# A nanobody against a cyanobacterial FAD-binding protein

The surface covered by this nanobody lay on an FAD-binding FR-type domain-containing protein from Cyanophyceae. It combined helices bearing aromatic and charged side chains with a neighbouring polar patch of strands and serines. All structures and binding effects described here came from computation, and none was measured.

The target sequence, possibly one domain of the protein: MQSLDVLRRSPTADYVATVLHSVSLTPTIKAIRLRLDRDDFRFLPGQSVWPKFEQDGRKFSKIYSIASSPSSCPEIELCVSRVGWSSATLQDLAIGQSLPLRGPYGLMTLSELPQRPRLYIAEGSGIAPLKSQIDWLYECGYQYPIWLVQANPETPVHLPYQQHWQRLQQTWGNFHYREAIAQCPETVLARLRLDLATFDIVICAVGERSDQLQETILSLGAKLDQLRSEKFIAF

The starting nanobody: QVQLQESGGGLVQPGGSLRLSCAASGSLSRFARLGWYRQAPGKQRELVAAIFALGGTNYADSVKGRFTISRDNAKNTVYLQMNSLKPEDTAVYYCTAITKWYQGEYWGQGTQVTVSS

Predicted complex (target, then binder):
Amino acid sequence: MQSLDVLRRSPTADYVATVLHSVSLTPTIKAIRLRLDRDDFRFLPGQSVWPKFEQDGRKFSKIYSIASSPSSCPEIELCVSRVGWSSATLQDLAIGQSLPLRGPYGLMTLSELPQRPRLYIAEGSGIAPLKSQIDWLYECGYQYPIWLVQANPETPVHLPYQQHWQRLQQTWGNFHYREAIAQCPETVLARLRLDLATFDIVICAVGERSDQLQETILSLGAKLDQLRSEKFIAF
Amino acid sequence: QVQLQESGGGLVQPGGSLRLSCAASGSLSRFARLGWYRQAPGKQRELVAAIFALGGTNYADSVKGRFTISRDNAKNTVYLQMNSLKPEDTAVYYCTAITKWYQGEYWGQGTQVTVSS
Repeated sequence: MQSLDVLRRSPTADYVATVLHSVSLTPTIKAIRLRLDRDDFRFLPGQSVWPKFEQDGRKFSKIYSIASSPSSCPEIELCVSRVGWSSATLQDLAIGQSLPLRGPYGLMTLSELPQRPRLYIAEGSGIAPLKSQIDWLYECGYQYPIWLVQANPETPVHLPYQQHWQRLQQTWGNFHYREAIAQCPETVLARLRLDLATFDIVICAVGERSDQLQETILSLGAKLDQLRSEKFIAF
Repeated sequence: QVQLQESGGGLVQPGGSLRLSCAASGSLSRFARLGWYRQAPGKQRELVAAIFALGGTNYADSVKGRFTISRDNAKNTVYLQMNSLKPEDTAVYYCTAITKWYQGEYWGQGTQVTVSS
């Protein structure tokens, strides 16, 4: 790999973000595109920011993973499930409104171009850090196989970013997208019959589901050192 | 709105060379992928070459070693250098782009390349 930009993260710092675009991905999940007030923000794919909130004089922050590639800085996208006050506040921001945030944060990242097949498993807005990695890999021209399994044990008709994944699958011959709707992702994985021992595997799912998915991946032939997982906490 | 304008096509003898150009209506930094497809009469469009935002390239097997994709960010232009041309390279060549926010795939109008003695 030559002439590609070296991935860089900027020091953690405070920024003011302005909403450029907000669109529903599902009945409960929105994509929110923000522009940061300075051009020096850099992050590694998979990292997050901490929007700052104030309610009744009480200041606090919550963590939200960046769903866009670092190449789009100083614009970033958040993928936000509506589950509590902070996520509702984010979803309800109008175009042109601003909020303070701090970042980048996070350790489940790509710091270099991987040279192995990759399996991504995501649930809900846990897709965000994985989309950041996948979009960055696309922009690198990455040629190893990539599989994405997006799961929802409930029966929603839509998963986040479905059209995006379909377009990538049509235009990127090594990218494969599968859905696990109203079924265990374990069933989908078993049907794929992938040689998992050759893969880097990334899981971003809620709580104990992440642990269960890890156990399944190991039972299907993966080794522990192939796994990276982050337990996604909804806000 | 993305606009793409190809130029540089024409008639060339086998073994010859052509350089295609594609001018984009704005900065190339807005694109995740730029590329060239071709379509011969009665055949499906096929990818010829792609250049990605972070510098990676991909080529169809039939053109590897003969064609080179490149870009000039200052001129907002993508090039396809086509060497050692064969009659089988005869086709309409289309410039294509996919934006970083993945809102769509954009196409130029095409330029004819004819390789004939």

Residues are numbered sequentially along each chain, without an antibody numbering scheme. At the outset, the binder's CDR1 and CDR2 loops gathered around target Tyr138, Glu139 and Cys140, at the end of a helix. CDR3 stretched from the helix carrying target His164 and Thr171 to the strands carrying target Arg33 and Glu75. Each trial made a replacement in the best design so far, called the template.

1. F52Y added a hydroxyl to Phe52 in the binder's CDR2, whose ring rested on target Tyr138, Glu139, Cys140 and Gly141. Owing to this replacement, the complex was predicted to strengthen, and the variant became the template. Tyr52 lay against the same residues, so the contacts did not explain the gain. Tyrosine may have preserved the fit of the ring while better suiting partly polar surroundings.

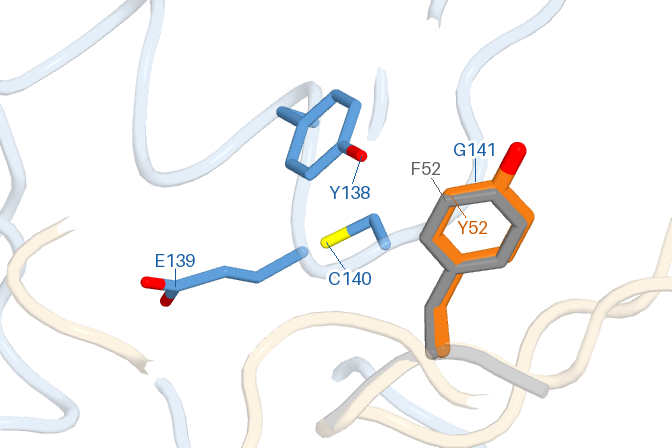
F52Y beside target Tyr138, Glu139, Cys140 and Gly141, with the old side chain gray, the new one orange and target residues blue. These views use one predicted model apiece and draw its polar contacts as dashes; a bond that most other predictions lack is treated as absent in the text.

2. G104V put a branched side chain on binder Gly104, a CDR3 residue with no persistent target contact. The variant came out far ahead of the template in the predictions and was carried forward. Val104 made no lasting contact either, but its neighbours rearranged. Binder Trp101 gained a hydrogen bond to target Glu75, and binder Gln103 settled against target His164 and hydrogen-bonded to it, while binder Tyr102 left target Asp135, Tyr138 and Glu139. Valine allows fewer backbone conformations than glycine and probably acted by shaping the loop.

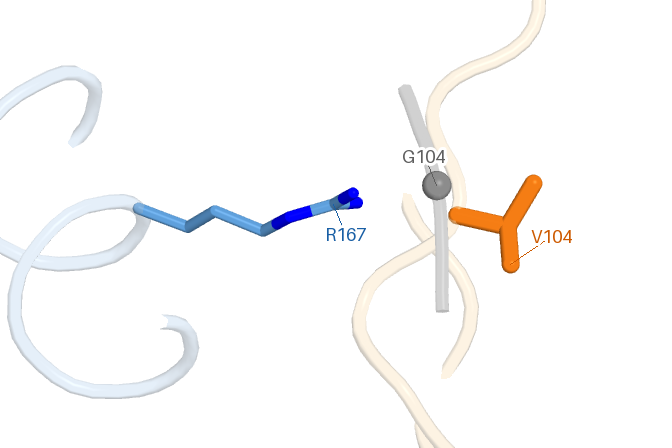
G104V, shown with target Arg167.

3. G55L enlarged Gly55 in the binder's CDR2, which only grazed target Met1 and Glu139. The replacement pushed predicted binding sharply downward, and the template was retained. Leu55 reached target Leu4, Asp5, Leu7 and Trp136, but the nanobody shifted. Binder Ala32 and Arg33 came away from target Tyr138, and that arginine lost its hydrogen bond to the backbone of target Thr171. The leucine apparently found room only by displacing more useful interactions.

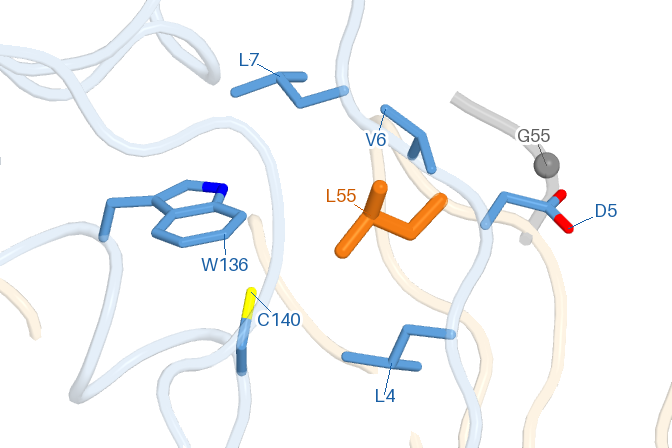
G55L near target Leu4, Asp5, Leu7 and Trp136, with the old binder laid onto the new pose.

4. G56P placed proline at the next binder position, where glycine lightly brushed target Cys140 and Gly141. With this change the modelled complex weakened, so glycine stayed. Pro56 pressed against target Cys140, and binder Lys100 gained a hydrogen bond to target Ser71, while the bond between binder Gln103 and target His164 disappeared. Proline's constrained backbone may have suited this part of CDR2 poorly.

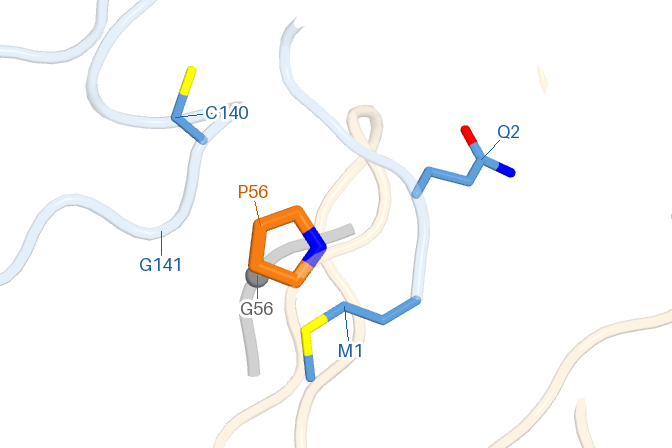
G56P with target Met1, Gln2, Cys140 and Gly141.

5. I98T exchanged Ile98 in the binder's CDR3, which leaned on target Thr171, for a smaller, more polar residue. When modelled, the variant fell far behind the template and was set aside. Thr98 lost that packing and merely skimmed target Tyr138, and binder Gln103 again lost its hydrogen bond to target His164. Both residues branch at the beta carbon, so the likely deficit was nonpolar bulk.

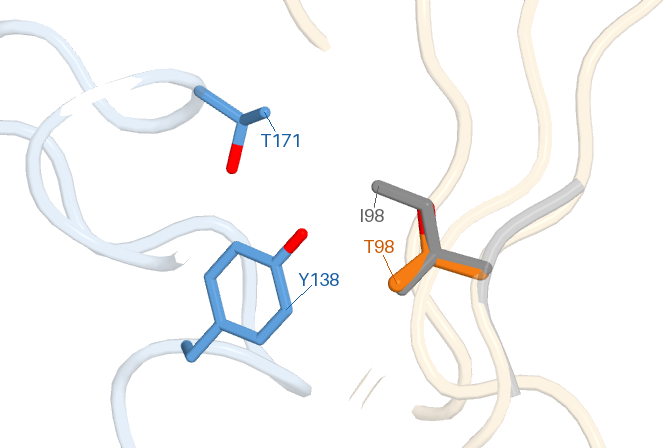
I98T with target Tyr138 and Thr171.

6. Y102R introduced a positive charge at binder Tyr102, then in only marginal contact with target His21, Arg33 and Arg167. Computed binding dropped steeply, and tyrosine was kept. Arg102 formed a backbone hydrogen bond to target Arg167, but binder Lys100 lost its bond to the backbone of target Ser71, and binder Trp101 parted from target Ser68 and Ser72. Repulsion from the nearby target arginines, or loss of the ring, may have unsettled the loop.

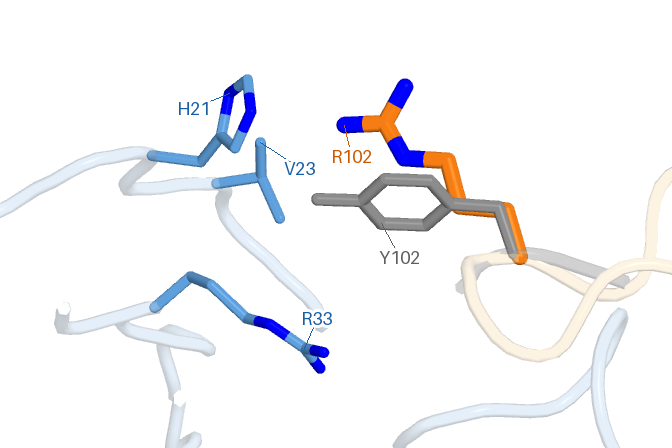
Y102R with target His21, Val23 and Arg33.

7. W101E substituted an acid for binder Trp101, whose indole lay across target Arg33, Ser68, Ser72, Glu75 and Glu77 and hydrogen-bonded to Glu75. Owing to the replacement, the complex was expected to weaken greatly, and the template stood. Glu101 made a hydrogen bond to target His21 but reproduced none of the packing, and binder Gln103 lost its bond to target His164. The loss of a broad surface was probably compounded by placing negative charge near the target's glutamates.

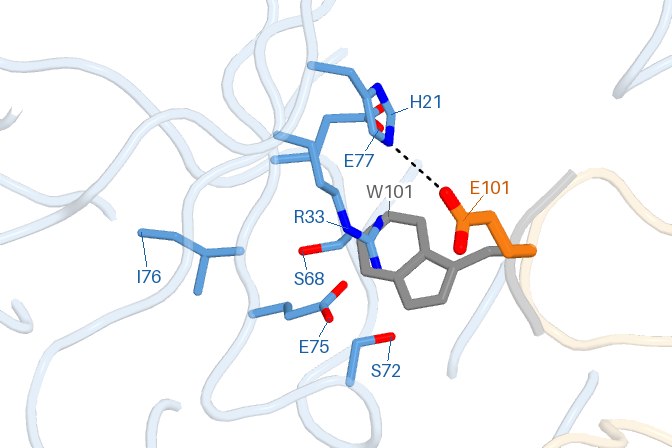
W101E among target His21, Arg33, Ser68, Ser72, Glu75 and Glu77.

8. L54R altered Leu54 in the binder's CDR2, which nestled against target Trp136, Glu139 and Cys140 and shared a main-chain hydrogen bond with Glu139. The prediction placed the variant far behind the template, and it was dropped. No reliable binding arrangement emerged, so new contacts could not be assigned. A long, charged side chain plausibly fitted badly where leucine had covered tryptophan and cysteine.

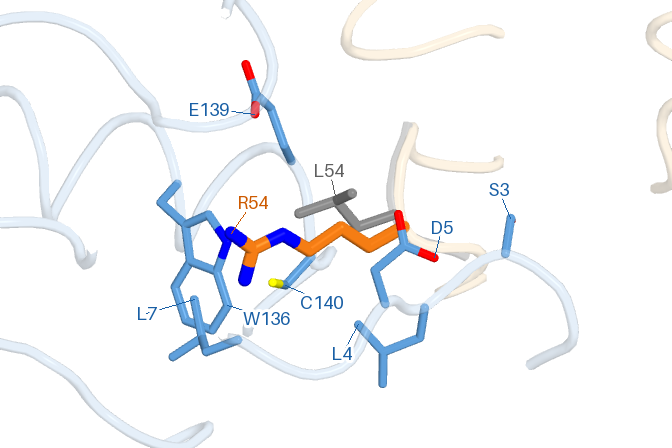
L54R laid onto the earlier design's pose, near target Leu4, Leu7, Trp136, Glu139 and Cys140.

9. R33G removed the side chain of the binder's own Arg33, in CDR1, which lay on target Tyr138 and hydrogen-bonded to the backbone of target Thr171. This moved predicted binding downward, and arginine remained. Gly33 scarcely reached target Tyr138, although binder Ala32 picked up contact with target Glu139. The arginine's length seemed to matter because it supplied packing and a polar link together.

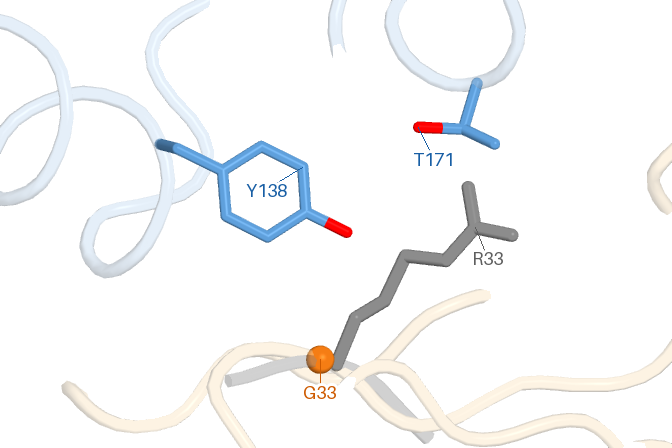
R33G in the binder, with target Tyr138 and Thr171.

10. L28I swapped Leu28 in the binder's CDR1, which had no regular contact with the target, for its isomer. The modelled complex stayed about as strong as before, and the template kept leucine. Ile28 likewise found no consistent partner. A conservative change outside the contact surface presumably left the loop much as it was.

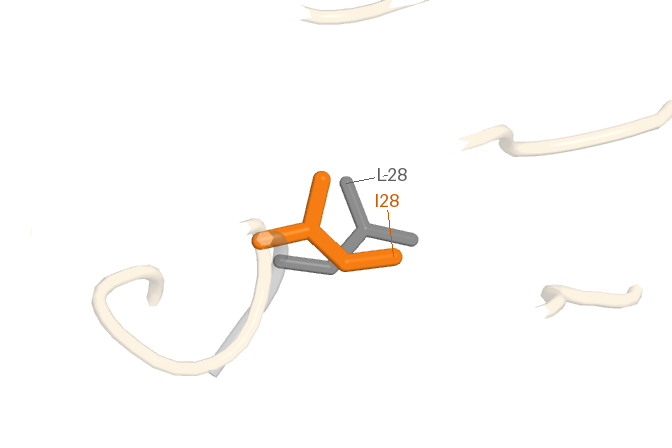
L28I, with no target residue close enough to be drawn.

11. Q103L made binder position 103 nonpolar, where glutamine had lain along target His164, Arg167 and Leu168 and hydrogen-bonded to His164. The variant came out ahead in the predictions and became the template. Leu103 gave up the hydrogen bond but covered the same residues, and binder Lys100 gained a bond to target Ser71. The histidine ring, arginine stem and leucine of this target helix probably offered a surface better matched by hydrocarbon than by an amide, which is costly to strip of water.

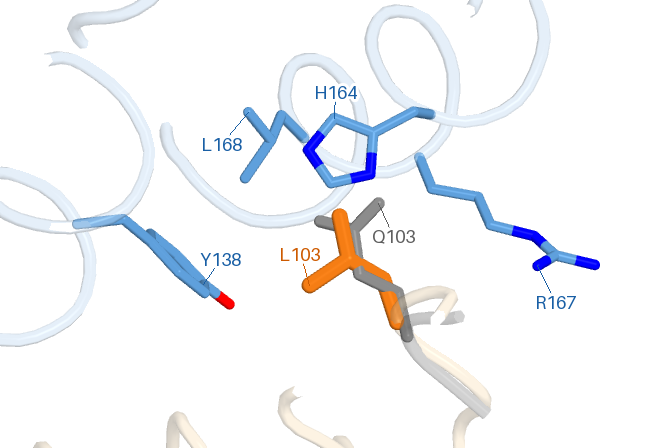
Q103L with target Tyr138, His164, Arg167 and Leu168.

12. Y52N put a short amide in place of binder Tyr52, which spanned target Tyr138 through Gly141. It drove expected binding far downward and was not adopted. Asn52 made only glancing contact with target Glu139 and Cys140, and the nanobody moved. Binder Ala32 and Arg33 transferred their packing from target Tyr138 to Glu139, and the arginine's hydrogen bond switched from the backbone of target Thr171 to that of Tyr138. The ring had apparently helped to hold the binder in register.

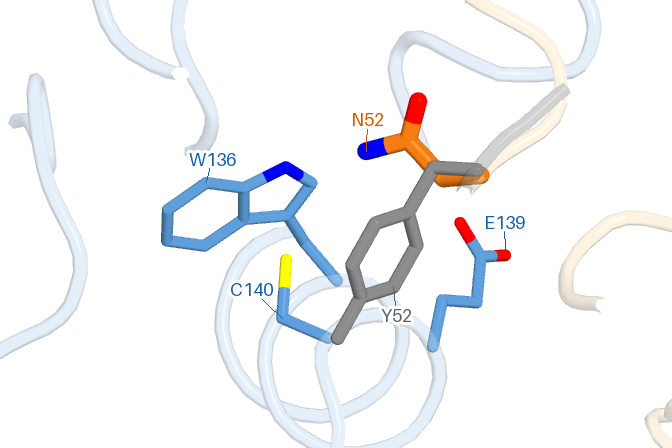
Y52N near target Trp136, Glu139 and Cys140, with the old binder laid onto the new pose.

13. Y52V replaced the same binder tyrosine, lying over the end of the target helix, with a small nonpolar residue. The complex was predicted to weaken as a result, and tyrosine stayed. Val52 still met target Glu139 and Cys140 but no longer Tyr138 or Gly141. Hydrogen bonds from binder Arg33 to target Thr171 and from binder Ala53 to target Glu139 were lost. Taken together, the variants here suggested that nonpolar packing helped, but that full coverage required an aromatic ring.

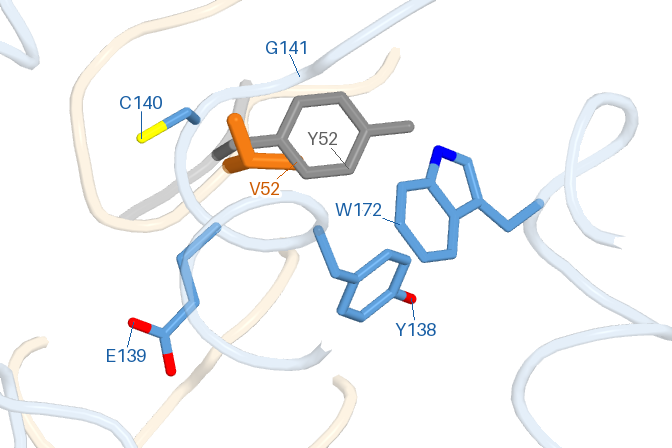
Y52V with target Tyr138, Glu139, Cys140, Gly141 and Trp172.

14. W101Q set a neutral amide at binder Trp101, which still covered target Arg33, Ser68, Ser72, Glu75 and Glu77. In the computed comparison it finished behind the template, which was retained. Gln101, like glutamate, hydrogen-bonded to target His21 without replacing the indole's packing. Binder Arg33 also left target Tyr138, and binder Lys100 and Tyr102 lost hydrogen bonds to the target's Ser71 backbone and His21, respectively. Since a neutral residue also lost ground, charge alone was unlikely to explain the glutamate result.

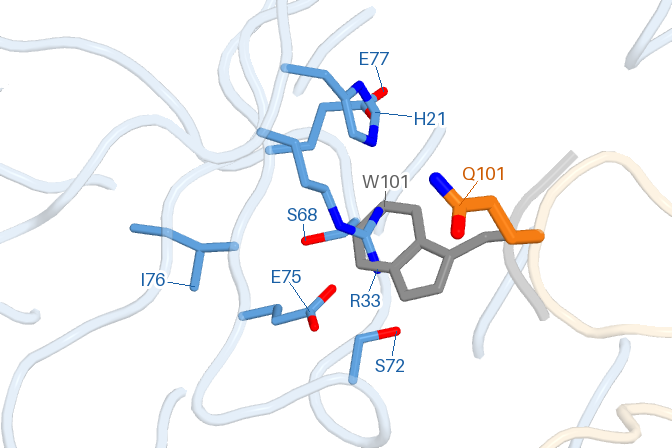
W101Q among target His21, Arg33, Ser68, Ser72, Glu75 and Glu77.

The best design overall was F52Y+Q103L+G104V. It was predicted to bind far better than the starting nanobody, and its interface was modelled with confidence.

Its sequence: QVQLQESGGGLVQPGGSLRLSCAASGSLSRFARLGWYRQAPGKQRELVAAIYALGGTNYADSVKGRFTISRDNAKNTVYLQMNSLKPEDTAVYYCTAITKWYLVEYWGQGTQVTVSS

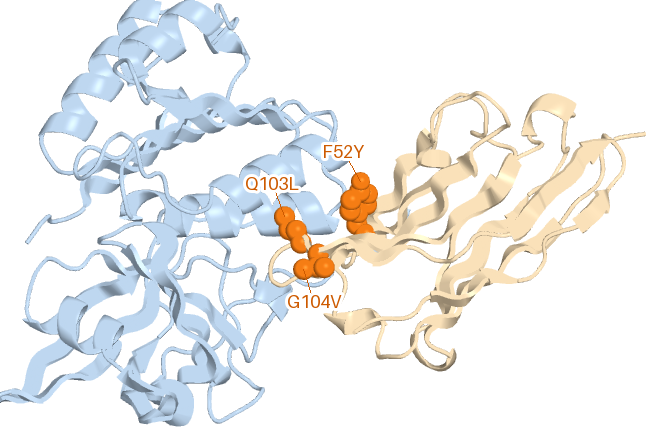
The whole final complex, with the target pale blue, the binder pale orange and the side chains that differ from the start as orange spheres.

Around target residues 136 to 141, the predictions favored a binder with an aromatic ring at position 52, preferably tyrosine, leucine at 54, and arginine at 33 to bridge target Tyr138 and Thr171. Against the helix running from target His164 to Thr171, they favored nonpolar side chains, namely binder Ile98 and Leu103. On the polar patch they favored the broad indole of binder Trp101, flanked by Lys100 and Tyr102, which in the final design hydrogen-bonded to target Ser71 and His21, respectively. Valine at binder position 104 appeared to support this loop indirectly. The predictions disfavored smaller side chains at binder positions 33, 52, 98 and 101, arginine at 54 or 102, and the exchange of the CDR2 glycines for leucine at 55 or proline at 56, even where such replacements made new contacts.